Refining an antibody against a coral Pim-2-like kinase

A phenylalanine on a short helix was the most distinctive residue of this binding site, with a methionine beside it and several arginines nearby. The target was a serine/threonine-protein kinase Pim-2-like sequence from stony corals (Scleractinia), possibly a single domain. All structures and binding effects described here were computed rather than measured.

Target sequence: MTPFPGAKIYSAPEALTGNQTVKVDVYSFGVLLCEICIGKLPDPERRTQQVFMVTNRVIRALIRGCLHPDPTARPSMADIIRELEKGV

Starting antibody Fv: VH: QVQLVQSGAEVKKPGSSVKVSCKASGGTFSYDIISWVRQAPGQGLEWMGGIDLEFGKINYAQKFQGRVTITADESTSTAYMELSSLRSEDTAVYYCARFQELPIEDGGDAVLVMGIWGQGTTVTVSS VL: QSALTQPASVSASPGQSITISCTGTSSDDLEYEDVSWYQQHPGKAPKLLIFDDSDRPSGVSHRFSGSKSGNTASLTISGLQAEDEADYYCASDPEAPPSVFGTGTKVTVL

Backbone model:
């Protein structure tokens, strides 16, 4: 994971807890992981059905977390790695 | 009104086959996921298999692998379940169920759940 | 195929609350699954009561509530009424589209 351009000045605590740029990448990872699992191109209008097709229960739960509409509810990269180790 | 209408009761001899139909109305059949669930007298619900029409995926419960065939006819919006080599233990009510996309409370997210059920088809296997 | 474990029966008097448990056969079955609950009156098809562990479809009474902690899901029926006498099944979808049902619980209203 590369740092964002121009980043590096830590701001107020709420900015540190937001991590919204990282959480955008988490969402994209969830979409990619789903594509890998089901072998189908992502279709945003069929998201629920595509995620439902993921057969590994641990991986499906992780994908649902990554795709959570609220960025603050999405897992961290450390959480993602931990869950992938369980599902494999 | 029932959105899934199943074929009528059947009486079969051991060793024969039965094919139950499940006609869907409402929605778009080519996007449907249909499961088949049976219930022997006095017993619980038992998932037999299912078909995802949009993605062309068919799964069978291991117990029924080799005896059950699930098909669908999009032109009539009808799913079928055929169970072969019938035994007396196959006497049951056979249900089809359609997955329904339901929104969850936290908004923006939804899940698929077997929310729509047919009326059931009684199959009796006796000599 | 693994069935989810439920008590065979639960009974209580009208107005009381009951809780029906639903446990996976291995320690992690339900942690990663959406659990649903179905009510079935004699001679009728199952009716969806709860989905996604705790959500109610439109038209289902708030007397029915669901929860999940780890590998155990629970259905609570508060303010028990005679009409609640039925069989209750939990279900999960460990592999799409396959579903796994619980063993079923007969609720008797005394």
């Amino acid at each position: 994971m590369t740092p964002f351009p121009g980043a590096k000045i830590y701001s107020a605590p709420e900015a540190l807890t937001g991590n919204q740029t990282v959480k955008v990448d988490v969402y994209s990872f969830g979409v990619l992981l789903c594509e890998i699992c089901i072998g189908k191109l992502p279709d945003p209008e069929r998201r629920t059905q595509q995620v439902f097709m993921v057969t590994n229960r641990v991986i499906r739960a992780l994908i649902r977390g990554c795709l959570h509409p609220d960025p603050t509810a999405r897992p961290s990269m450390a959480d993602i790695i931990r869950e992938l180790e369980k599902g494999v | 009104q029932v959105q899934l209408v199943q074929s009528g009761a059947e009486v079969k001899k051991p060793g024969s086959s039965v094919k139950v139909s499940c006609k869907a109305s409402g929605g778009t059949f080519s996007y449907d996921i249909i499961s088949w669930v049976r219930q022997a007298p006095g017993q619980g619900l038992e998932w037999m298999g299912g078909i995802d029409l949009e993605f062309g995926k068919i799964n069978y419960a291991q117990k029924f692998q080799g005896r059950v065939t699930i098909t669908a006819d999009e032109s009539t919006s009808t799913a079928y379940m055929e169970l072969s080599s019938l035994r007396s233990e196959d006497t049951a009510v056979y249900y089809c169920a359609r997955f329904q996309e339901l929104p969850i409370e936290d908004g923006g997210d939804a899940v698929l759940v077997m929310g729509i059920w047919g009326q059931g088809t009684t199959v009796t296997v006796s000599s | 195929q693994s069935a989810l474990t439920q008590p065979a029966s639960v009974s209580a008097s009208p107005g009381q609350s009951i809780t029906i448990s639903c446990t996976g056969t291995s320690s992690d079955d339900l942690e990663y699954e959406d659990v649903s609950w179905y009510q079935q009156h004699p001679g009728k098809a199952p009716k969806l009561l709860i989905f996604d562990d705790s959500d109610r479809p439109s038209g289902v009474s708030h007397r029915f509530s669901g929860s999940k902690s780890g590998n155990t899901a629970s259905l609570t029926i508060s303010g028990l009424q005679a009409e609640d006498e039925a069989d209750y099944y939990c279900a999960s979808d460990p592999e799409a589209p396959p579903s796994v049902f619980g063993t079923g619980t007969k609720v008797t209203v005394l």

HC and LC mark the antibody's heavy and light chains, each numbered sequentially. In the starting model, the HC covered target Arg46, Phe52 and Met53, while acidic LC residues faced target Arg57, Arg60 and Arg64. Each round was compared with the baseline, the best design up to that point.

Round 1 tested HC E54Q/K57R/F99I. HC Glu54 had formed a salt bridge with target Arg46, HC Lys57 had grazed target Thr55, and HC Phe99 had rested against target Phe52. With these replacements, the binder was predicted to underperform the baseline. No reliable pose emerged. Losing a charge pair or an aromatic contact may have mattered, but the effects could not be separated.

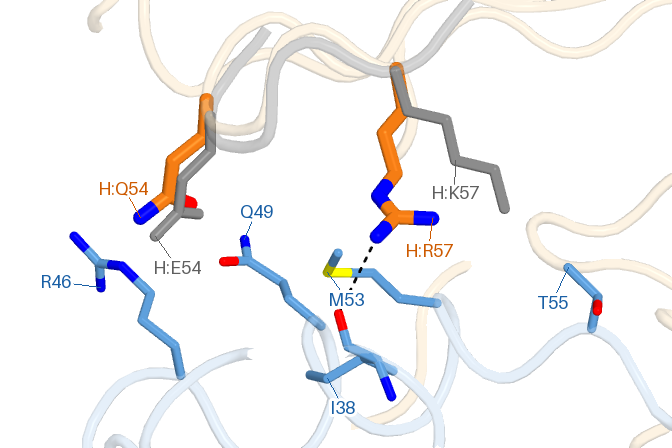
HC E54Q/K57R is shown near target Arg46, Met53 and Thr55, with old side chains gray, new ones orange and target residues blue. Only one of the repeated predictions is pictured each time, with dashes for its possible hydrogen bonds; only those that persist from model to model count as bonds in the text.

Round 2 made LC A96W, where alanine had touched target Phe52 and Met53. Introducing it left predicted binding about the same, and the baseline stayed. Tryptophan met the same two residues, while LC Tyr32 lost a hydrogen bond to target Lys86. The extra bulk apparently brought no net benefit.

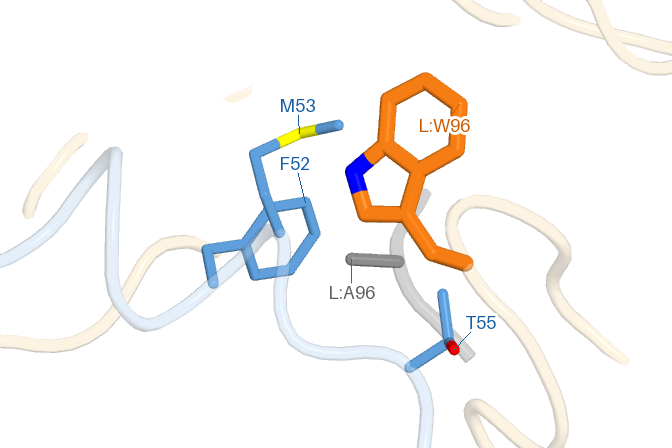
LC A96W is shown with target Phe52, Met53 and Thr55.

Round 3 combined HC G107S with LC D34W. The glycine had brushed target Pro69, and the aspartate had paired with target Arg64. Predicted affinity improved, and both replacements were carried forward. The serine only grazed target His68, whereas the tryptophan lay against target Arg60 and Arg64. Aromatic rings can interact favorably with arginine, a plausible explanation, although neither replacement was tested alone.

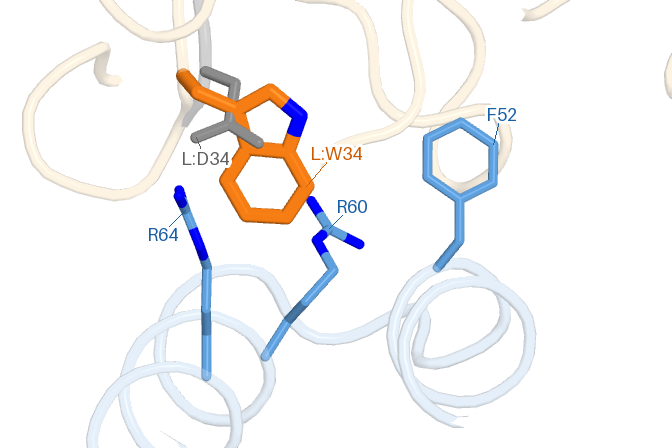
LC D34W is shown with target Phe52, Arg60 and Arg64.

Round 4 tried HC F55I in CDR-H2, where phenylalanine had contacted target Lys40 and Met53. There was reason to expect weaker binding, so phenylalanine stayed. Isoleucine retained only the methionine contact. Its shorter reach probably cost more than was gained from a new salt bridge between LC Asp28 and target Arg57.

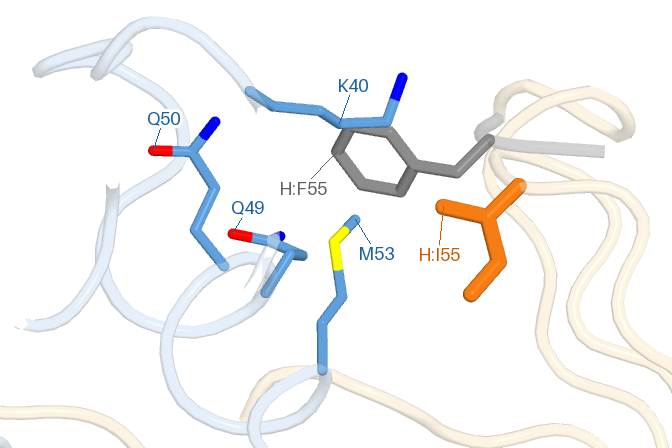
HC F55I is shown with target Lys40, Gln49, Gln50 and Met53.

Round 5 examined HC I104F in CDR-H3, where isoleucine had made only glancing contact with target Arg64. This variant's computed binding was far weaker than the baseline's, and it was set aside. It had no dependable pose, and the slight original contact did not explain so large a loss.

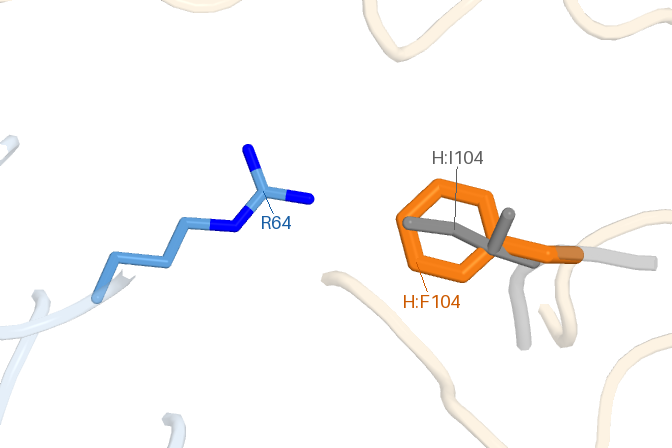
HC I104F is overlaid on the earlier design's pose beside target Arg64.

Round 6 introduced LC Y32E in CDR-L1, where tyrosine had lain across target Arg57, Val58 and Ala61. Predicted binding afterward was far weaker, and tyrosine was retained. The variant could not be placed with confidence. Glutamate might complement arginine, but it probably could not replace a ring covering nonpolar valine and alanine.

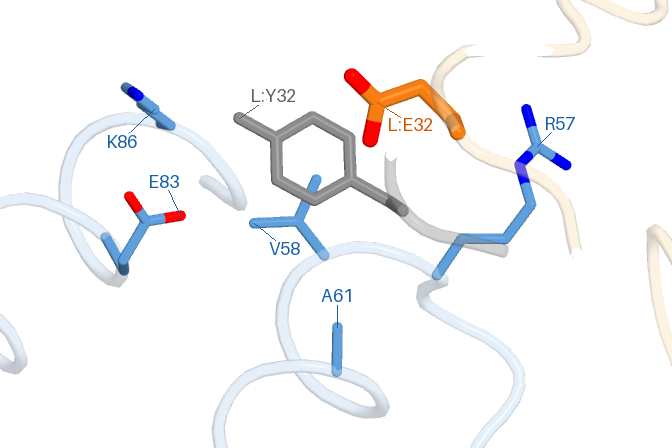
LC Y32E is shown with target Arg57, Val58, Ala61, Glu83 and Lys86.

Round 7 made LC D52Q in CDR-L2, replacing an aspartate that formed a salt bridge with target Arg64. With glutamine there, the binder was predicted to fall far short of the baseline, which stood. No reliable pose was found. Because glutamine is both neutral and longer, the site likely depended on aspartate's charge, its fit or both.

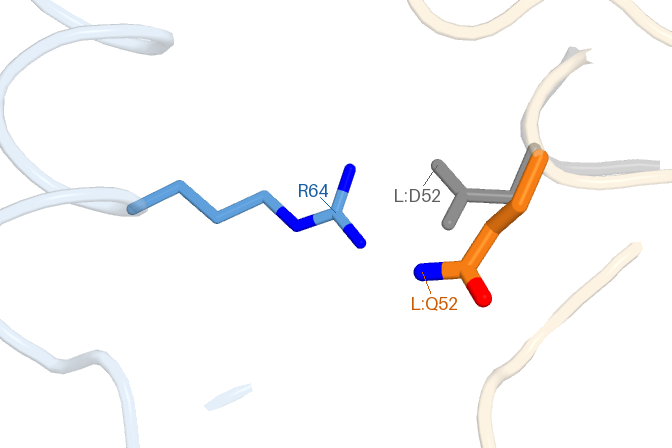
LC D52Q is overlaid on the earlier design's pose beside target Arg64.

Round 8 tested LC E95L in CDR-L3, where glutamate had no consistent target contact. Introducing it raised predicted binding, and it joined the baseline. Leucine settled against target Phe52, suggesting that an idle charge had become a useful hydrophobic contact. Elsewhere, HC Phe55 reached target Gln50 and LC Asp93 formed a salt bridge with target Arg60, while HC Ile33 lost contact with target Phe52.

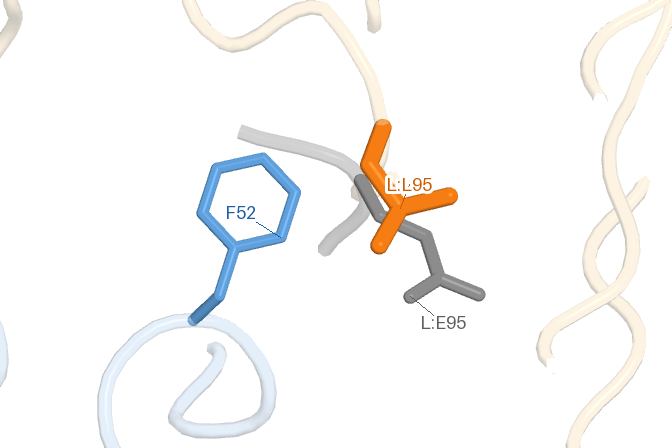
LC E95L is shown with target Phe52.

Round 9 combined HC I104L/L112F with LC E33D. HC Ile104 had grazed target Arg64, HC Leu112 had contacted target Thr48, Gln49 and Phe52, and LC Glu33 had bridged target Arg57 and Arg60. Modelled affinity declined sharply, and none was kept. Crowding by the larger phenylalanine was possible, but without a trustworthy pose or separate tests the cause remained open.

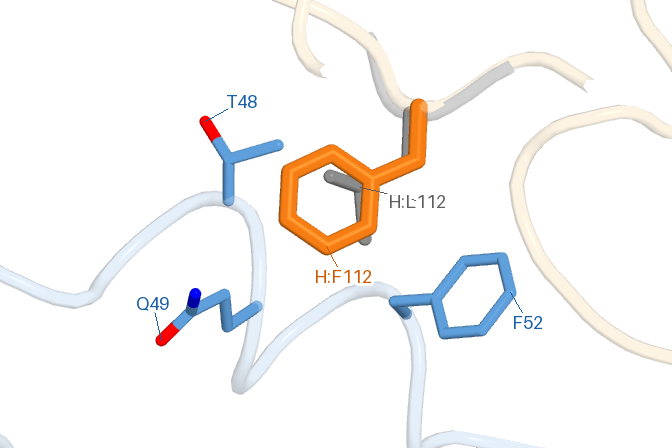
HC L112F is shown with target Thr48, Gln49 and Phe52.

Round 10 tried HC I104Y, again replacing the isoleucine near target Arg64. Binding was expected to be far weaker, so isoleucine remained. No convincing pose emerged. Since phenylalanine, tyrosine and, in combination, leucine had all fared poorly here, the beta-branched isoleucine may have supported the loop's shape.

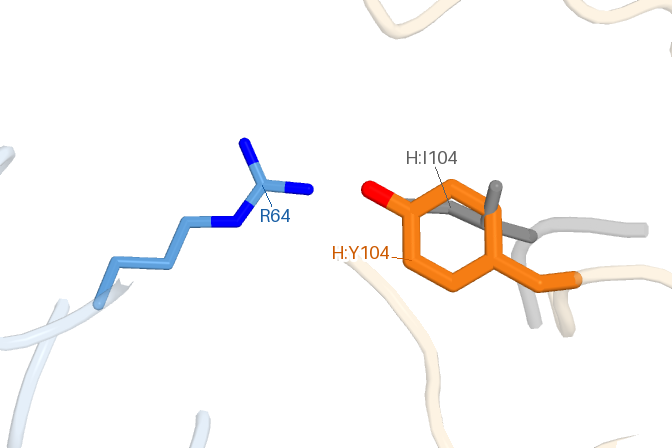
HC I104Y is overlaid on the earlier design's pose beside target Arg64.

Round 11 examined LC P94D in CDR-L3, where proline had no lasting contact with the target. This variant's computed binding was stronger than the baseline's, and it was adopted. Aspartate formed a salt bridge with target Arg60 as LC Asp93 lost its own. LC Ser27 and Asp28 engaged target Arg57, and HC Ile33 regained target Phe52, although some HC packing against target Thr48 and Gln50 lapsed. Better charge matching, perhaps aided by a freer backbone, was the likely benefit.

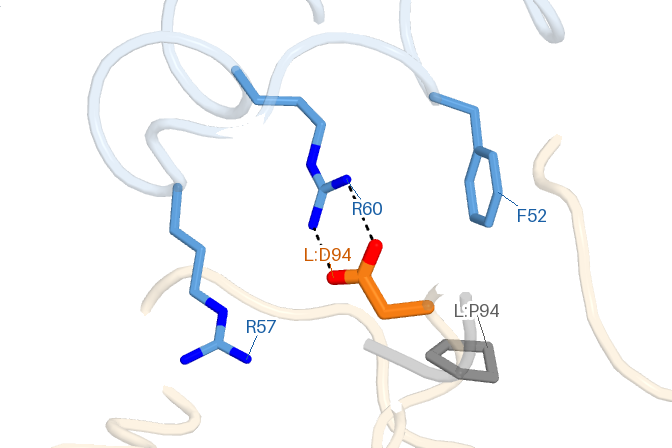
LC P94D is shown with target Phe52, Arg57 and Arg60.

Round 12 combined HC D52S/E101L with LC W34E. HC Asp52 had lacked a regular target partner, HC Glu101 had hydrogen-bonded to target Thr48 and Gln49, and LC Trp34 by then lay against target Phe52 and Arg60. Predicted binding afterward was stronger, and all three were kept. The serine touched target Met53, the leucine rested on target Thr48, and the glutamate formed a salt bridge with target Arg64. HC Lys57 and LC Leu95 also reached target Met53. Moving negative charge from the hydrophobic patch toward the arginines may have helped, though no single replacement could be credited.

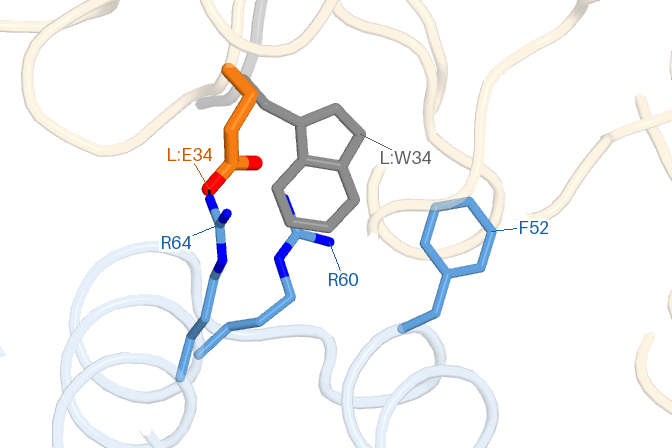
LC W34E is shown with target Phe52, Arg60 and Arg64.

Round 13 made LC P98N, where proline had lightly touched target Arg57. With this replacement, the binder was predicted to trail the baseline by a wide margin, so proline stayed. Asparagine found no stable target partner. Although LC Glu34 and Asp94 gained contacts, HC Ile33 lost target Phe52, and HC Ser52 and Lys57 lost target Met53. The proline may have held CDR-L3 in a shape that supported this packing.

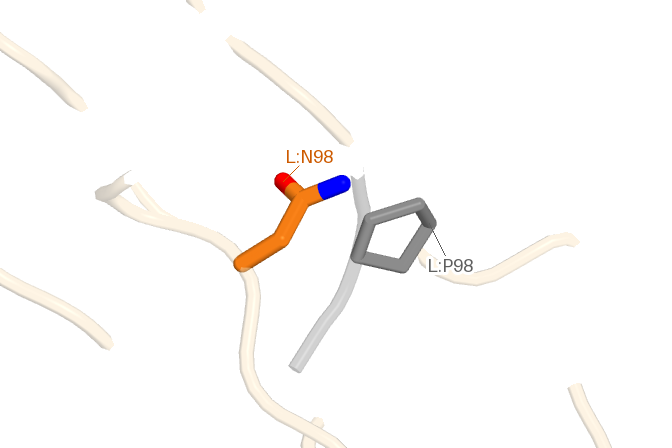
LC P98N is shown with the old binder overlaid on the new pose and no target residue close enough to draw.

Round 14 combined HC F55M/G108L with LC Y32F. HC Phe55 had covered target Gln49, Gln50 and Met53, HC Gly108 had brushed target Pro69, and LC Tyr32 had spanned target Arg57, Val58 and Ala61. Introducing them greatly lowered predicted binding, and they were dropped. The methionine contacted target Lys40 and Met53, the leucine met target Pro69, and the phenylalanine kept tyrosine's partners. LC Pro97 lost target Arg60. These modest shifts did not clearly explain the loss.

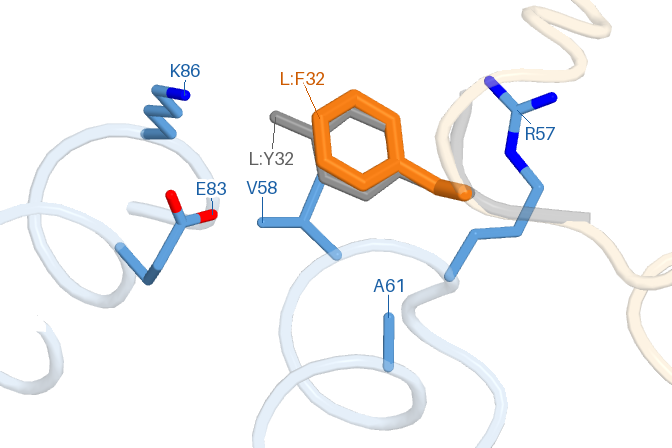
LC Y32F is shown with target Arg57, Val58, Ala61, Glu83 and Lys86.

Round 15 paired HC Y31R with LC E33D. The tyrosine had leaned on target Arg46, and the glutamate had bridged target Arg57 and Arg60. Predicted affinity held roughly steady, and the baseline was unchanged. The new arginine still lay against target Arg46 despite their like charges, and aspartate preserved the salt bridges, which probably explained the similar result.

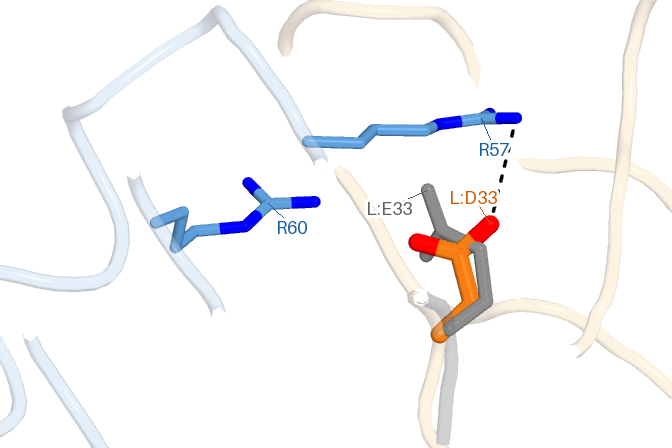
LC E33D is shown with target Arg57 and Arg60.

The best design was therefore that of round 12, carrying HC D52S/E101L/G107S and LC D34E/P94D/E95L relative to the start. It was predicted to bind far better than the starting antibody, with a confidently modelled interface.

Final sequence: VH: QVQLVQSGAEVKKPGSSVKVSCKASGGTFSYDIISWVRQAPGQGLEWMGGISLEFGKINYAQKFQGRVTITADESTSTAYMELSSLRSEDTAVYYCARFQLLPIEDSGDAVLVMGIWGQGTTVTVSS VL: QSALTQPASVSASPGQSITISCTGTSSDDLEYEEVSWYQQHPGKAPKLLIFDDSDRPSGVSHRFSGSKSGNTASLTISGLQAEDEADYYCASDDLAPPSVFGTGTKVTVL

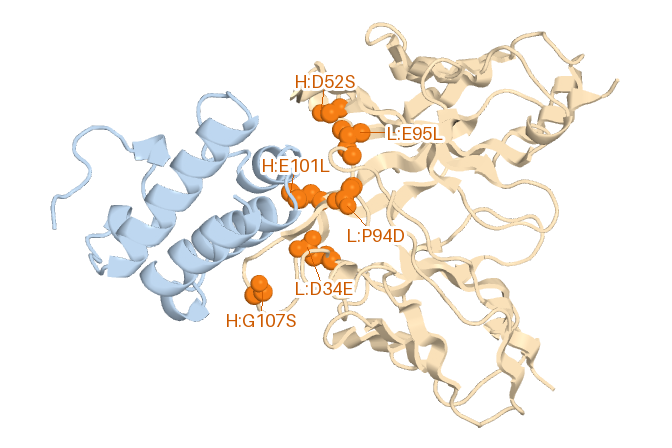
The final complex is shown with the target pale blue, the binder pale orange and side chains that differ from the start as orange spheres.

Overall, the predictions favored hydrophobic cover for target Phe52 and Met53, supplied by HC Ile33, Phe55, Phe99 and Leu112 and LC Leu95, with uncharged HC Ser52 and Leu101 nearby. They favored acids facing the arginines: HC Glu54 at target Arg46, LC Glu33 at target Arg57 and Arg60, LC Asp94 at target Arg60, and LC Glu34, LC Asp52 and HC Asp109 at target Arg64. They argued against trading the ring of LC Tyr32 for an acid, shortening HC Phe55 or neutralizing LC Asp52. They also favored preserving HC Ile104 and LC Pro98, whose replacement was costly even though they scarcely touched the target.